The target was the Spx/MgsR family RNA polymerase-binding regulatory protein from Lactococcus.

Target sequence: MIRVFKNRSYNFAIERIKKLFDDYHVSYEILTPTRLKREYILHILKISDNGFEQIMVSKMKGKKLYDQVFGDEDIEKFTVNEMIDILLINPRLIKTPIIFNDTQLLVGYDPDGIRLFLPRIRQRHFKVQQEGRAK

Starting nanobody, numbered sequentially rather than by an antibody scheme: QVQLVESGGGLVQAGGSLRLSCAASGILALIYAMGWYRQAPGKERELVAGIGRVDGDTYYADSVKGRFTISRDNAKNTVYLQMNSLKPEDTAVYYCAAGRYSPEDPDYWGQGTQVTVSS

A model of the two together, with the target as the first chain:
Amino acid sequence: MIRVFKNRSYNFAIERIKKLFDDYHVSYEILTPTRLKREYILHILKISDNGFEQIMVSKMKGKKLYDQVFGDEDIEKFTVNEMIDILLINPRLIKTPIIFNDTQLLVGYDPDGIRLFLPRIRQRHFKVQQEGRAK
Amino acid sequence: QVQLVESGGGLVQAGGSLRLSCAASGILALIYAMGWYRQAPGKERELVAGIGRVDGDTYYADSVKGRFTISRDNAKNTVYLQMNSLKPEDTAVYYCAAGRYSPEDPDYWGQGTQVTVSS
């Protein structure tokens, strides 16, 4: 099951992702903050390359929200479980969109990366292109 | 751990005003909402007002709506309850409370402060 996490009611990137999946007849579920669960965050972290740093808004862009949530607390001192609780309480700390299934994760809108979630025929095209790009 | 310390209770005449303060300390990143409960003798503790720690959304019980105002000072990690037009039925011990998920199921409580409204 492909899931797409969003924080806002309307998002340009979300609408383009929905259109792409609809055009290719791909099944997906939209996750809003109220439908976000601990097991989803655990799974996203498991399949991520960089853990919380990959899925959280940057301190530079989110400074006001970071100050409101953490104040002067050192973020590094929180356990994994505490950080998950903080994200569930404050979902605006999570980047959007996040697209994921059982094995694949994409954080942010990336038109080339989203093709990993398409049917195998389209993935074959993307796979060849990916081997030519070091990232 | 979160610690909550109330102040500002006391004796006041009906129709008067009183301002309660609750200073929070400890690990506040885990707190979703703070609020005030009250308990009159022989009655169950009831939620009076709540406020979101980050978003600032407020809630009021019907019995105090229009008379009480909850507010916050994030710099001081302090929540205030301004109580106007006080009535004898507002007499109770007022407890500051904080919860991780809901103002209706607090995880942390203050020791309480007595508010007495005389006729």
């Amino acid at each position: 099951m492909i899931r797409v996490f969003k924080n806002r009611s309307y998002n340009f990137a979300i609408e383009r992702i929905k259109k792409l999946f609809d055009d290719y007849h791909v099944s997906y579920e939209i996750l809003t903050p109220t439908r976000l669960k601990r097991e989803y965050i655990l799974h996203i972290l498991k399949i991520s390359d960089n853990g919380f740093e990959q899925i959280m808004v940057s301190k530079m862009k989110g400074k006001k929200l970071y100050d409101q949530v953490f104040g002067d607390e050192d973020i590094e001192k929180f356990t994994v479980n505490e950080m998950i609780d903080i994200l569930l309480i404050n979902p605006r700390l999570i980047k959007t969109p996040i697209i994921f299934n059982d094995t694949q994760l994409l954080v942010g809108y990336d038109p080339d990366g989203i093709r990993l979630f398409l049917p195998r025929i389209r993935q074959r095209h993307f796979k060849v292109q990916q081997e030519g790009r070091a990232k | 751990q979160v610690q909550l310390v109330e102040s500002g209770g006391g004796l006041v005449q009906a129709g008067g005003s009183l301002r309660l303060s609750c200073a929070a300390s400890g690990i506040l990143a885990l707190i979703y909402a703070m609020g005030w409960y009250r308990q009159a003798p022989g009655k169950e503790r009831e939620l009076v007002a709540g406020i979101g720690r980050v978003d600032g959304d407020t809630y009021y019980a019907d019995s105090v709506k229009g008379r009480f105002t909850i507010s916050r000072d994030n710099a001081k990690n302090t929540v205030y309850l301004q109580m106007n037009s006080l009535k004898p039925e507002d007499t109770a011990v007022y407890y500051c409370a904080a919860g991780r998920y809901s103002p209706e199921d607090p995880d942390y409580w203050g020791q309480g402060t007595q508010v007495t409204v005389s006729s």

All structures and outcomes here were computed, and none was tested by experiment.

The first step, R100Y, replaced a CDR3 arginine that formed a salt bridge with the target's Asp85. The predicted effect was negative, and the starting design remained the baseline. The variant could not be placed reliably on the target. Tyrosine has no positive charge to offer an aspartate, so losing that pairing was a likely cause.

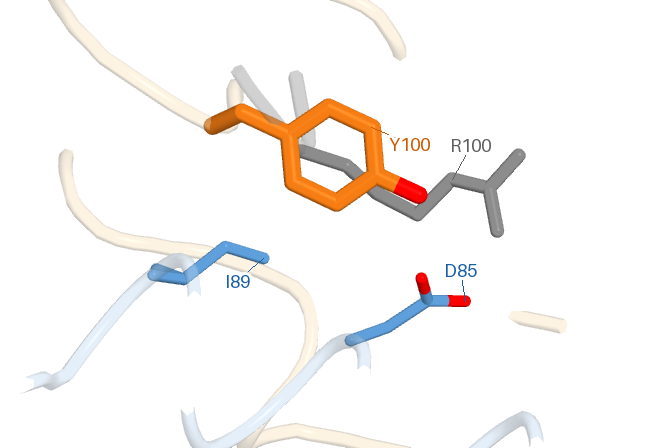
R100Y beside target Asp85 and Ile89, with the old side chain gray, the new one orange and target residues blue. Here and below, any dashes link polar atoms that lie close in one sampled model; the text follows the consensus of the predictions, so the two can differ.

Y101F removed the hydroxyl from the neighboring CDR3 tyrosine, which only brushed target Asp85. Predicted binding was essentially unchanged, and the replacement was not kept. Phe101 rested against target Asp85 and Ile89, but this fuller contact brought no clear benefit on its own.

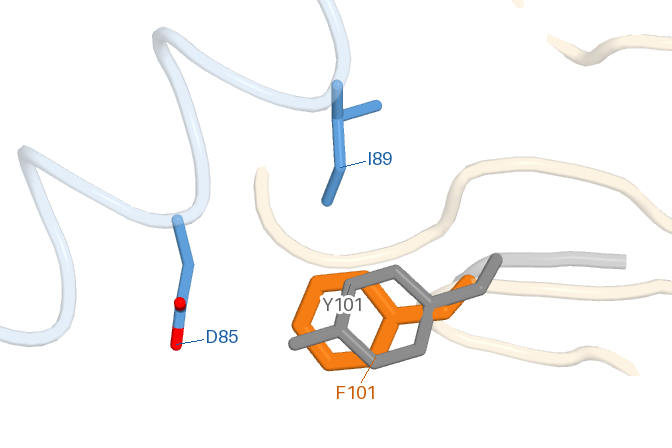
Y101F with target Asp85 and Ile89.

In CDR1, Y32H exchanged a tyrosine lying against target Ile89 for a smaller, more polar ring. The modelled interface scored about as before, so the baseline stayed. The variant's position on the target was uncertain, though the result hinted that tyrosine was not essential here.

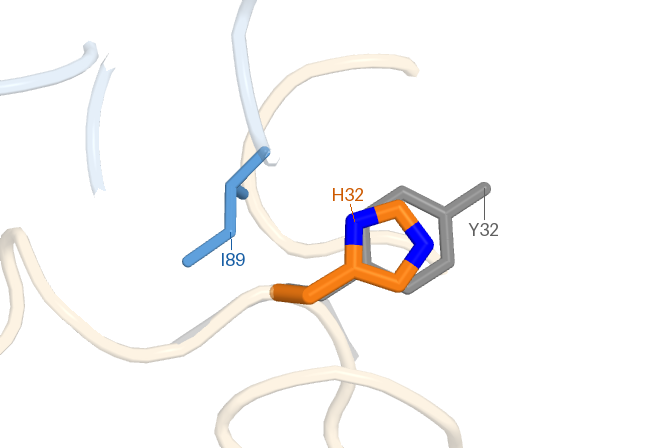
Y32H next to target Ile89.

A29S added a hydroxyl to a CDR1 alanine nestled among target Val69, Phe70, Phe78 and Ile86. This was predicted to diminish binding, and alanine was retained. No dependable arrangement emerged. A hydroxyl among hydrophobic side chains probably gives up its water without finding a good hydrogen-bond partner in return.

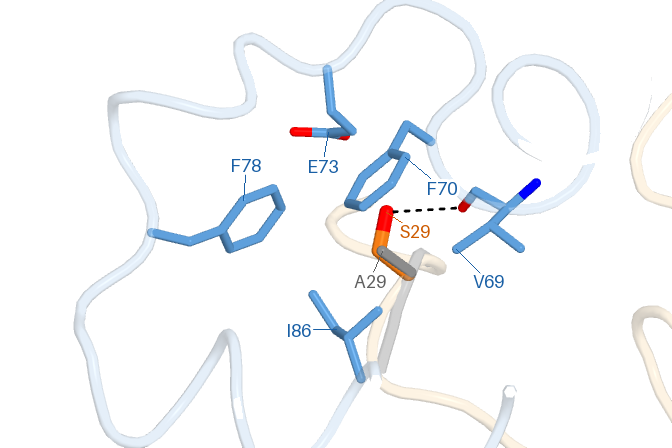
A29S among target Val69, Phe70, Glu73, Phe78 and Ile86.

The next step combined I27S+R100K+Y101F. The binder's Ile27 had leaned on target Phe78, while its Arg100 paired with target Asp85 and its Tyr101 grazed that same aspartate. The modelled interface improved, and this design became the baseline. Ser27, Lys100 and Phe101 made only light contact with target Glu73, Ile89 and Asp85, respectively, and binder Ala29 lost its contact with target Ile86. These sparser contacts did not explain the gain, and no single replacement could be credited.

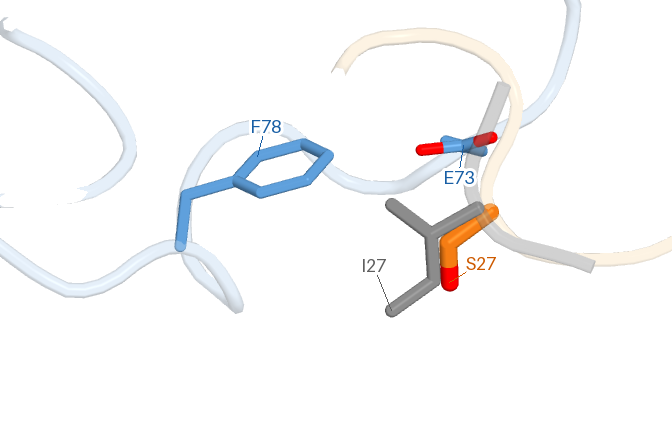
I27S with target Glu73 and Phe78.

D55E lengthened a CDR2 aspartate that had no persistent contact with the target. The predicted effect was strongly negative, and Asp55 stayed. The variant had no reliable placement, and the contacts offered no reason why one extra methylene should matter so much.

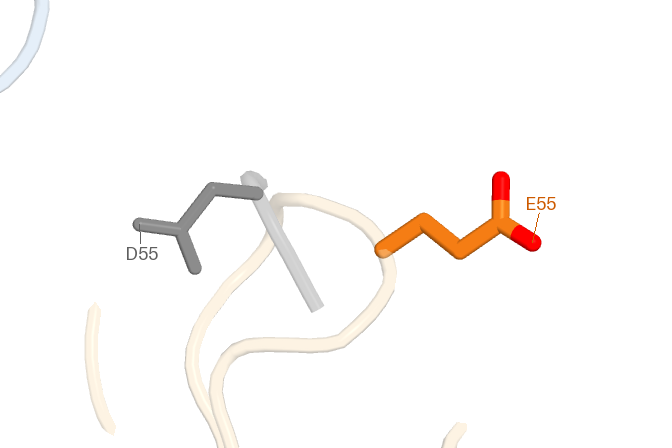
D55E, with the variant laid onto the earlier design's pose.

P103I replaced a CDR3 proline that likewise lacked a regular partner on the target. It was predicted to boost binding greatly and was carried forward. Ile103 made no lasting target contact either, but binder Leu30 gained one with target Phe78. Because proline restricts the backbone, its removal may have let the loops settle differently, which would make the benefit indirect.

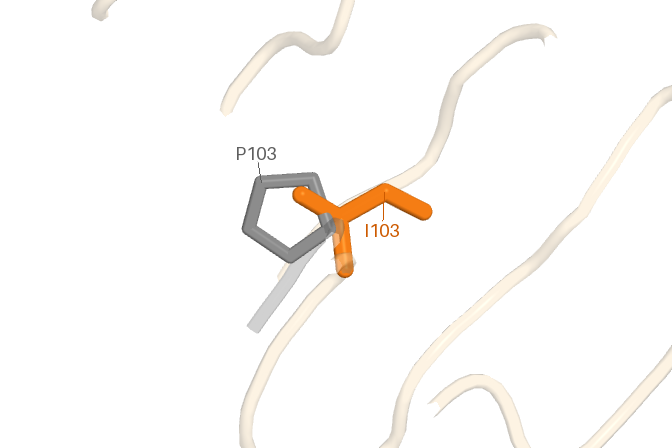
P103I in the binder's CDR3.

G26N+L28F+L30F altered CDR1. Binder Gly26 had skimmed target Glu73, the backbone of Leu28 had hydrogen-bonded to that glutamate, and Leu30 had sat against target Phe78, Glu82 and Ile86. The modelled interface deteriorated sharply, and the set was dropped. No convincing complex was found. All three replacements added bulk, and losing glycine also limits backbone freedom, so the loop may no longer have fitted. Their individual effects could not be separated.

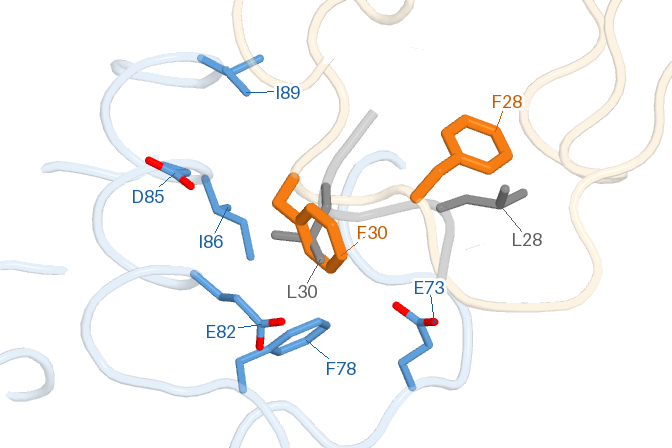
L30F and L28F with target Glu73, Phe78, Glu82, Asp85, Ile86 and Ile89.

S27Y+R53L+F101K reached into all three binder loops. In the baseline, Ser27 lightly touched target Glu73 and Lys77, Arg53 hydrogen-bonded to the backbone of target Gln68 and Val69, and Phe101 now lay against target Asp85 and Ile89. The combination was predicted to diminish binding greatly and was discarded. Its placement was unresolved. Leucine cannot make arginine's side-chain hydrogen bonds, and lysine puts a charge where a ring met a partly hydrophobic surface. Either could have contributed, as could the larger residue at position 27.

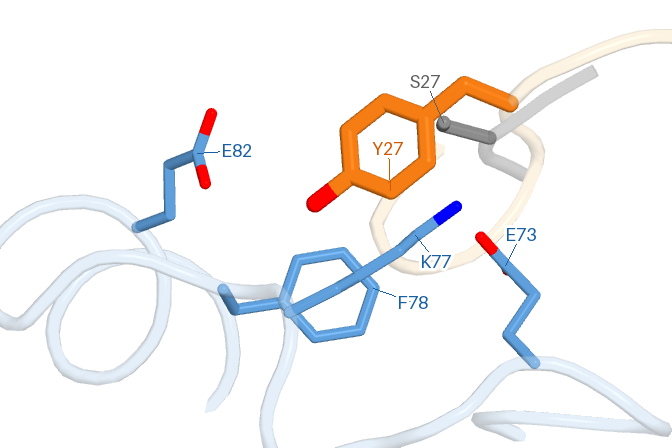
S27Y laid onto the earlier design's pose, near target Glu73, Lys77, Phe78 and Glu82.

D55E was then tried on the baseline containing Ile103, where the binder's Asp55 still had no stable target contact. Again the predicted effect was strongly negative, and the baseline held. The complex could not be modelled with confidence. Aspartate often supports tight turns through local hydrogen bonds, so an effect on the shape of CDR2 was one possibility.

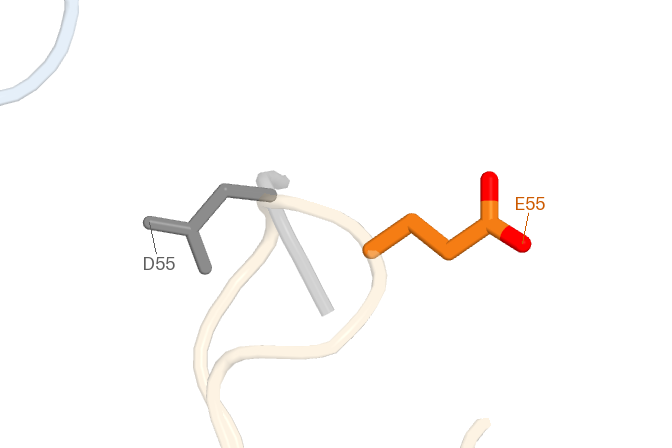
D55E in CDR2, superimposed on the earlier design's pose.

A29L+R53V changed two contact residues. Binder Ala29 touched target Val69, Phe70 and Phe78 and made a backbone hydrogen bond to Glu73, while binder Arg53 held the target backbone at Gln68 and Val69. A large deterioration of the modelled interface followed, and neither replacement was kept. There was no trustworthy pose to inspect. Leucine may have overfilled the alanine's space, and a valine side chain could not supply the arginine's hydrogen bonds.

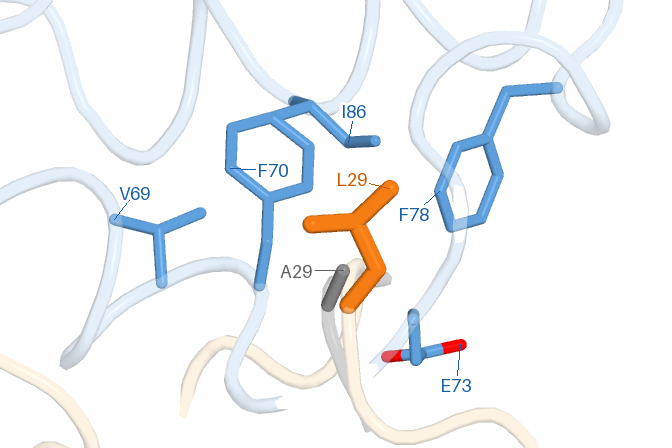
A29L laid onto the earlier design's pose, among target Val69, Phe70, Glu73, Phe78 and Ile86.

L28V+Y32G made two CDR1 residues smaller. Leu28 had bonded through its backbone to target Glu73, and Tyr32 had rested on target Ile89. The predicted effect was positive, and both entered the baseline. Val28 kept the backbone bond, while Gly32 scarcely reached Ile89. In CDR3, Lys100 gained a salt bridge with target Asp85, and Phe101 extended its contact to target Leu88. Removing bulk may have let CDR3 sit closer, although neither replacement was tested alone.

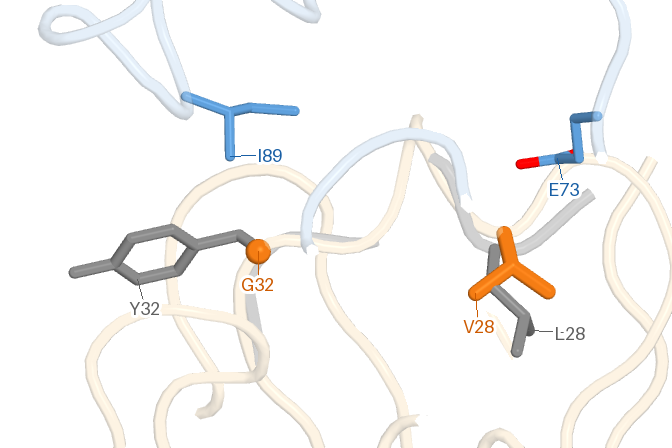
L28V and Y32G with target Glu73 and Ile89.

A29R put a long, charged side chain in place of the binder alanine, which by now contacted target Val69, Phe70, Phe78 and Ile86 and still bonded to Glu73. Predicted binding diminished steeply, so Ala29 remained. The variant found no well-defined position. Together with the serine result, this suggested a site suited to something both small and nonpolar.

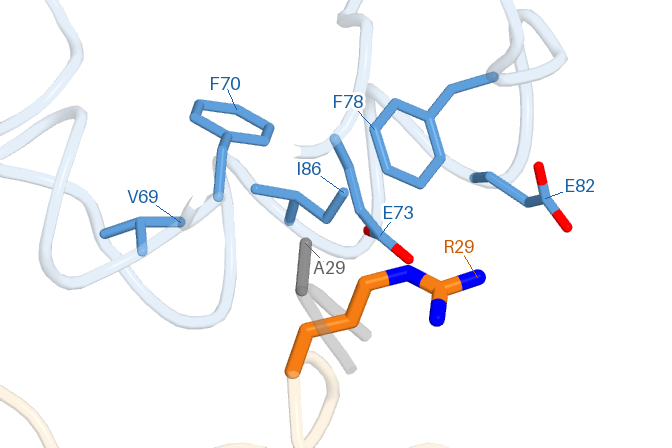
A29R with target Val69, Phe70, Glu73, Phe78, Glu82 and Ile86.

G52A+D55E+D105P changed two CDR2 residues and one in CDR3, none in sustained contact with the target. The predicted effect was roughly neutral, and the baseline was retained. Glu55 formed a salt bridge with target Arg92, while Ala52 and Pro105 made no steady contacts. Since D55E alone had been so costly on earlier baselines, something in this new setting apparently accommodated it.

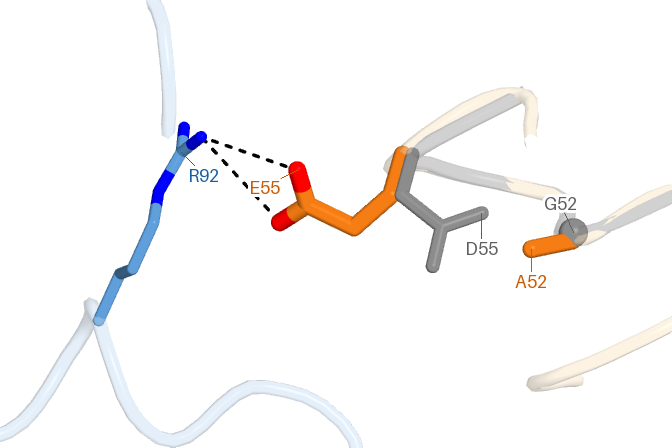
D55E and G52A with target Arg92.

M34L replaced a methionine at the end of CDR1 that had no consistent target partner. The modelled interface neither improved nor deteriorated appreciably, and the replacement was left out. Leu34 also stayed clear of the interface, where swapping one hydrophobic side chain for another of similar size probably disturbed little.

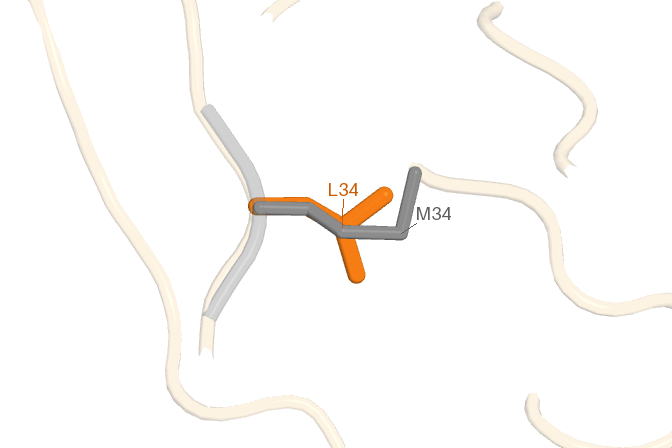
M34L in the binder's CDR1.

V28H+A29R+F101R introduced polar or charged side chains at three binder positions. Val28 and Ala29 had made backbone bonds to target Glu73, Ala29 had occupied the hydrophobic cluster around target Phe70, and Phe101 had covered target Asp85, Leu88 and Ile89. The predicted effect was heavily negative, and the set was rejected. No reliable binding geometry emerged. A29R had caused a large loss by itself and could account for this one, so little could be learned about the other two.

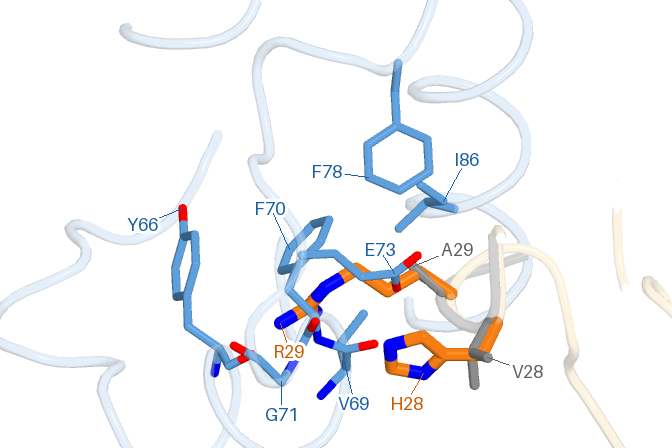
A29R and V28H laid onto the earlier design's pose, with target residues including Val69, Phe70, Glu73, Phe78 and Ile86.

D55E+D105P replaced two binder aspartates without regular target contacts, this time leaving Gly52 in place. The modelled interface deteriorated greatly, and the baseline stood. Neither new residue engaged the target. Binder Val28 and Ala29 lost their backbone bonds to target Glu73, and binder Arg53 lost its bond to target Gln68. This variant differed from the neutral triple only by lacking G52A, which suggested that Ala52 had compensated there, perhaps by steadying CDR2.

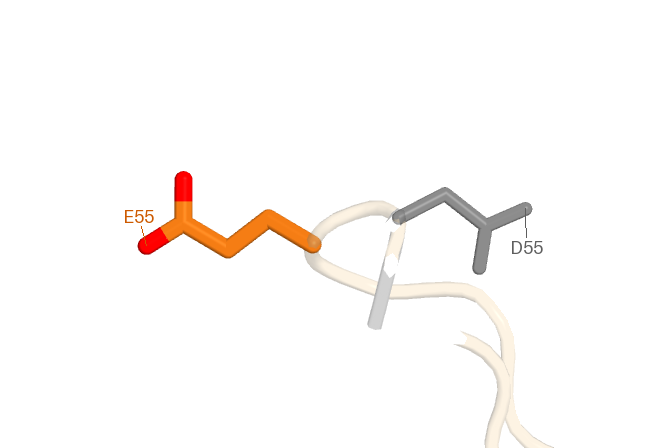
D55E, with the old binder laid onto the new pose.

M34L+D55E paired replacements at two binder positions that had no enduring contact with the target. The pair was predicted to diminish binding severely and was not adopted. Leu34 and Glu55 found no steady partners, both CDR1 backbone bonds to target Glu73 disappeared, and binder Ala29 lost contact with target Phe78. As M34L alone had been neutral, D55E was the likelier cause, seemingly acting on CDR1 from a distance.

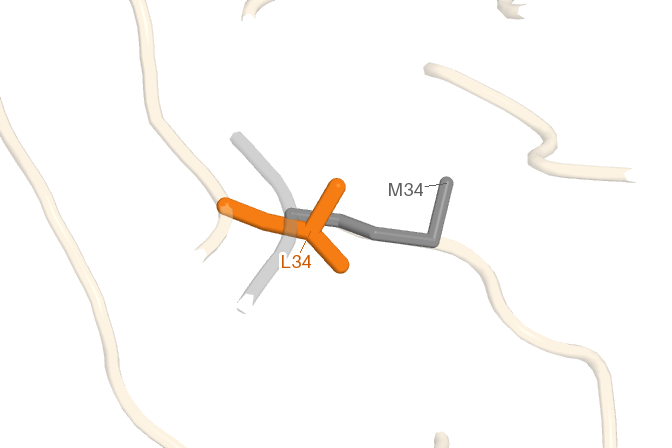
M34L within the binder.

The best design overall was the baseline established by L28V+Y32G. It carried I27S+L28V+Y32G+R100K+Y101F+P103I, and its confidently modelled interface was greatly improved over that of the start.

Final sequence: QVQLVESGGGLVQAGGSLRLSCAASGSVALIGAMGWYRQAPGKERELVAGIGRVDGDTYYADSVKGRFTISRDNAKNTVYLQMNSLKPEDTAVYYCAAGKFSIEDPDYWGQGTQVTVSS

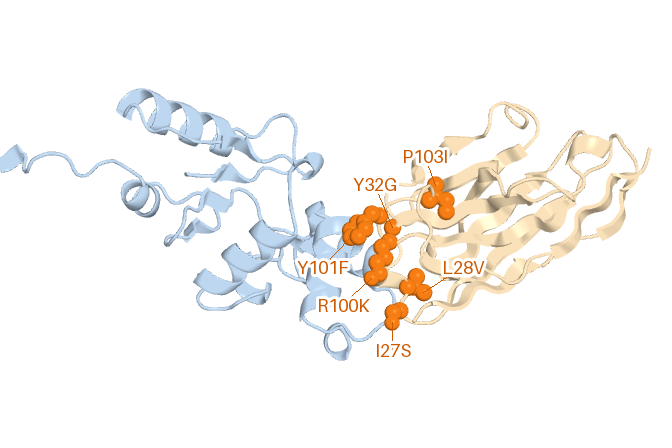
The whole final complex, with the target pale blue, the binder pale orange and side chains that differ from the start as orange spheres.

Against this target, the predictions favored a CDR1 fitted closely to a hydrophobic patch. Small, nonpolar Ala29 sat among target Val69, Phe70, Phe78 and Ile86, with aliphatic Leu30 against target Glu82 and Ile86, while the backbone of binder positions 28 and 29 bonded to target Glu73. In CDR2, the favored design had a long hydrogen-bond donor, Arg53, reaching the backbone of target Gln68 and Val69, and compact Val54 resting on the same pair. In CDR3, it had a positive charge at position 100 for target Asp85 and an aromatic ring at 101 across target Asp85, Leu88 and Ile89. Evidence for binder positions 30 and 53 came only from contacts and combined replacements, and position 54 was never varied.

The predictions also favored isoleucine over proline at binder position 103 and, within combinations, smaller residues at 27, 28 and 32. They argued against polar or bulky side chains at 29, tyrosine in place of the charge at 100, and combinations that enlarged CDR1 residues or removed Arg53. Although the binder's Asp55 had no steady target contact, it was best left alone, since glutamate there was tolerated only in the variant that also carried Ala52.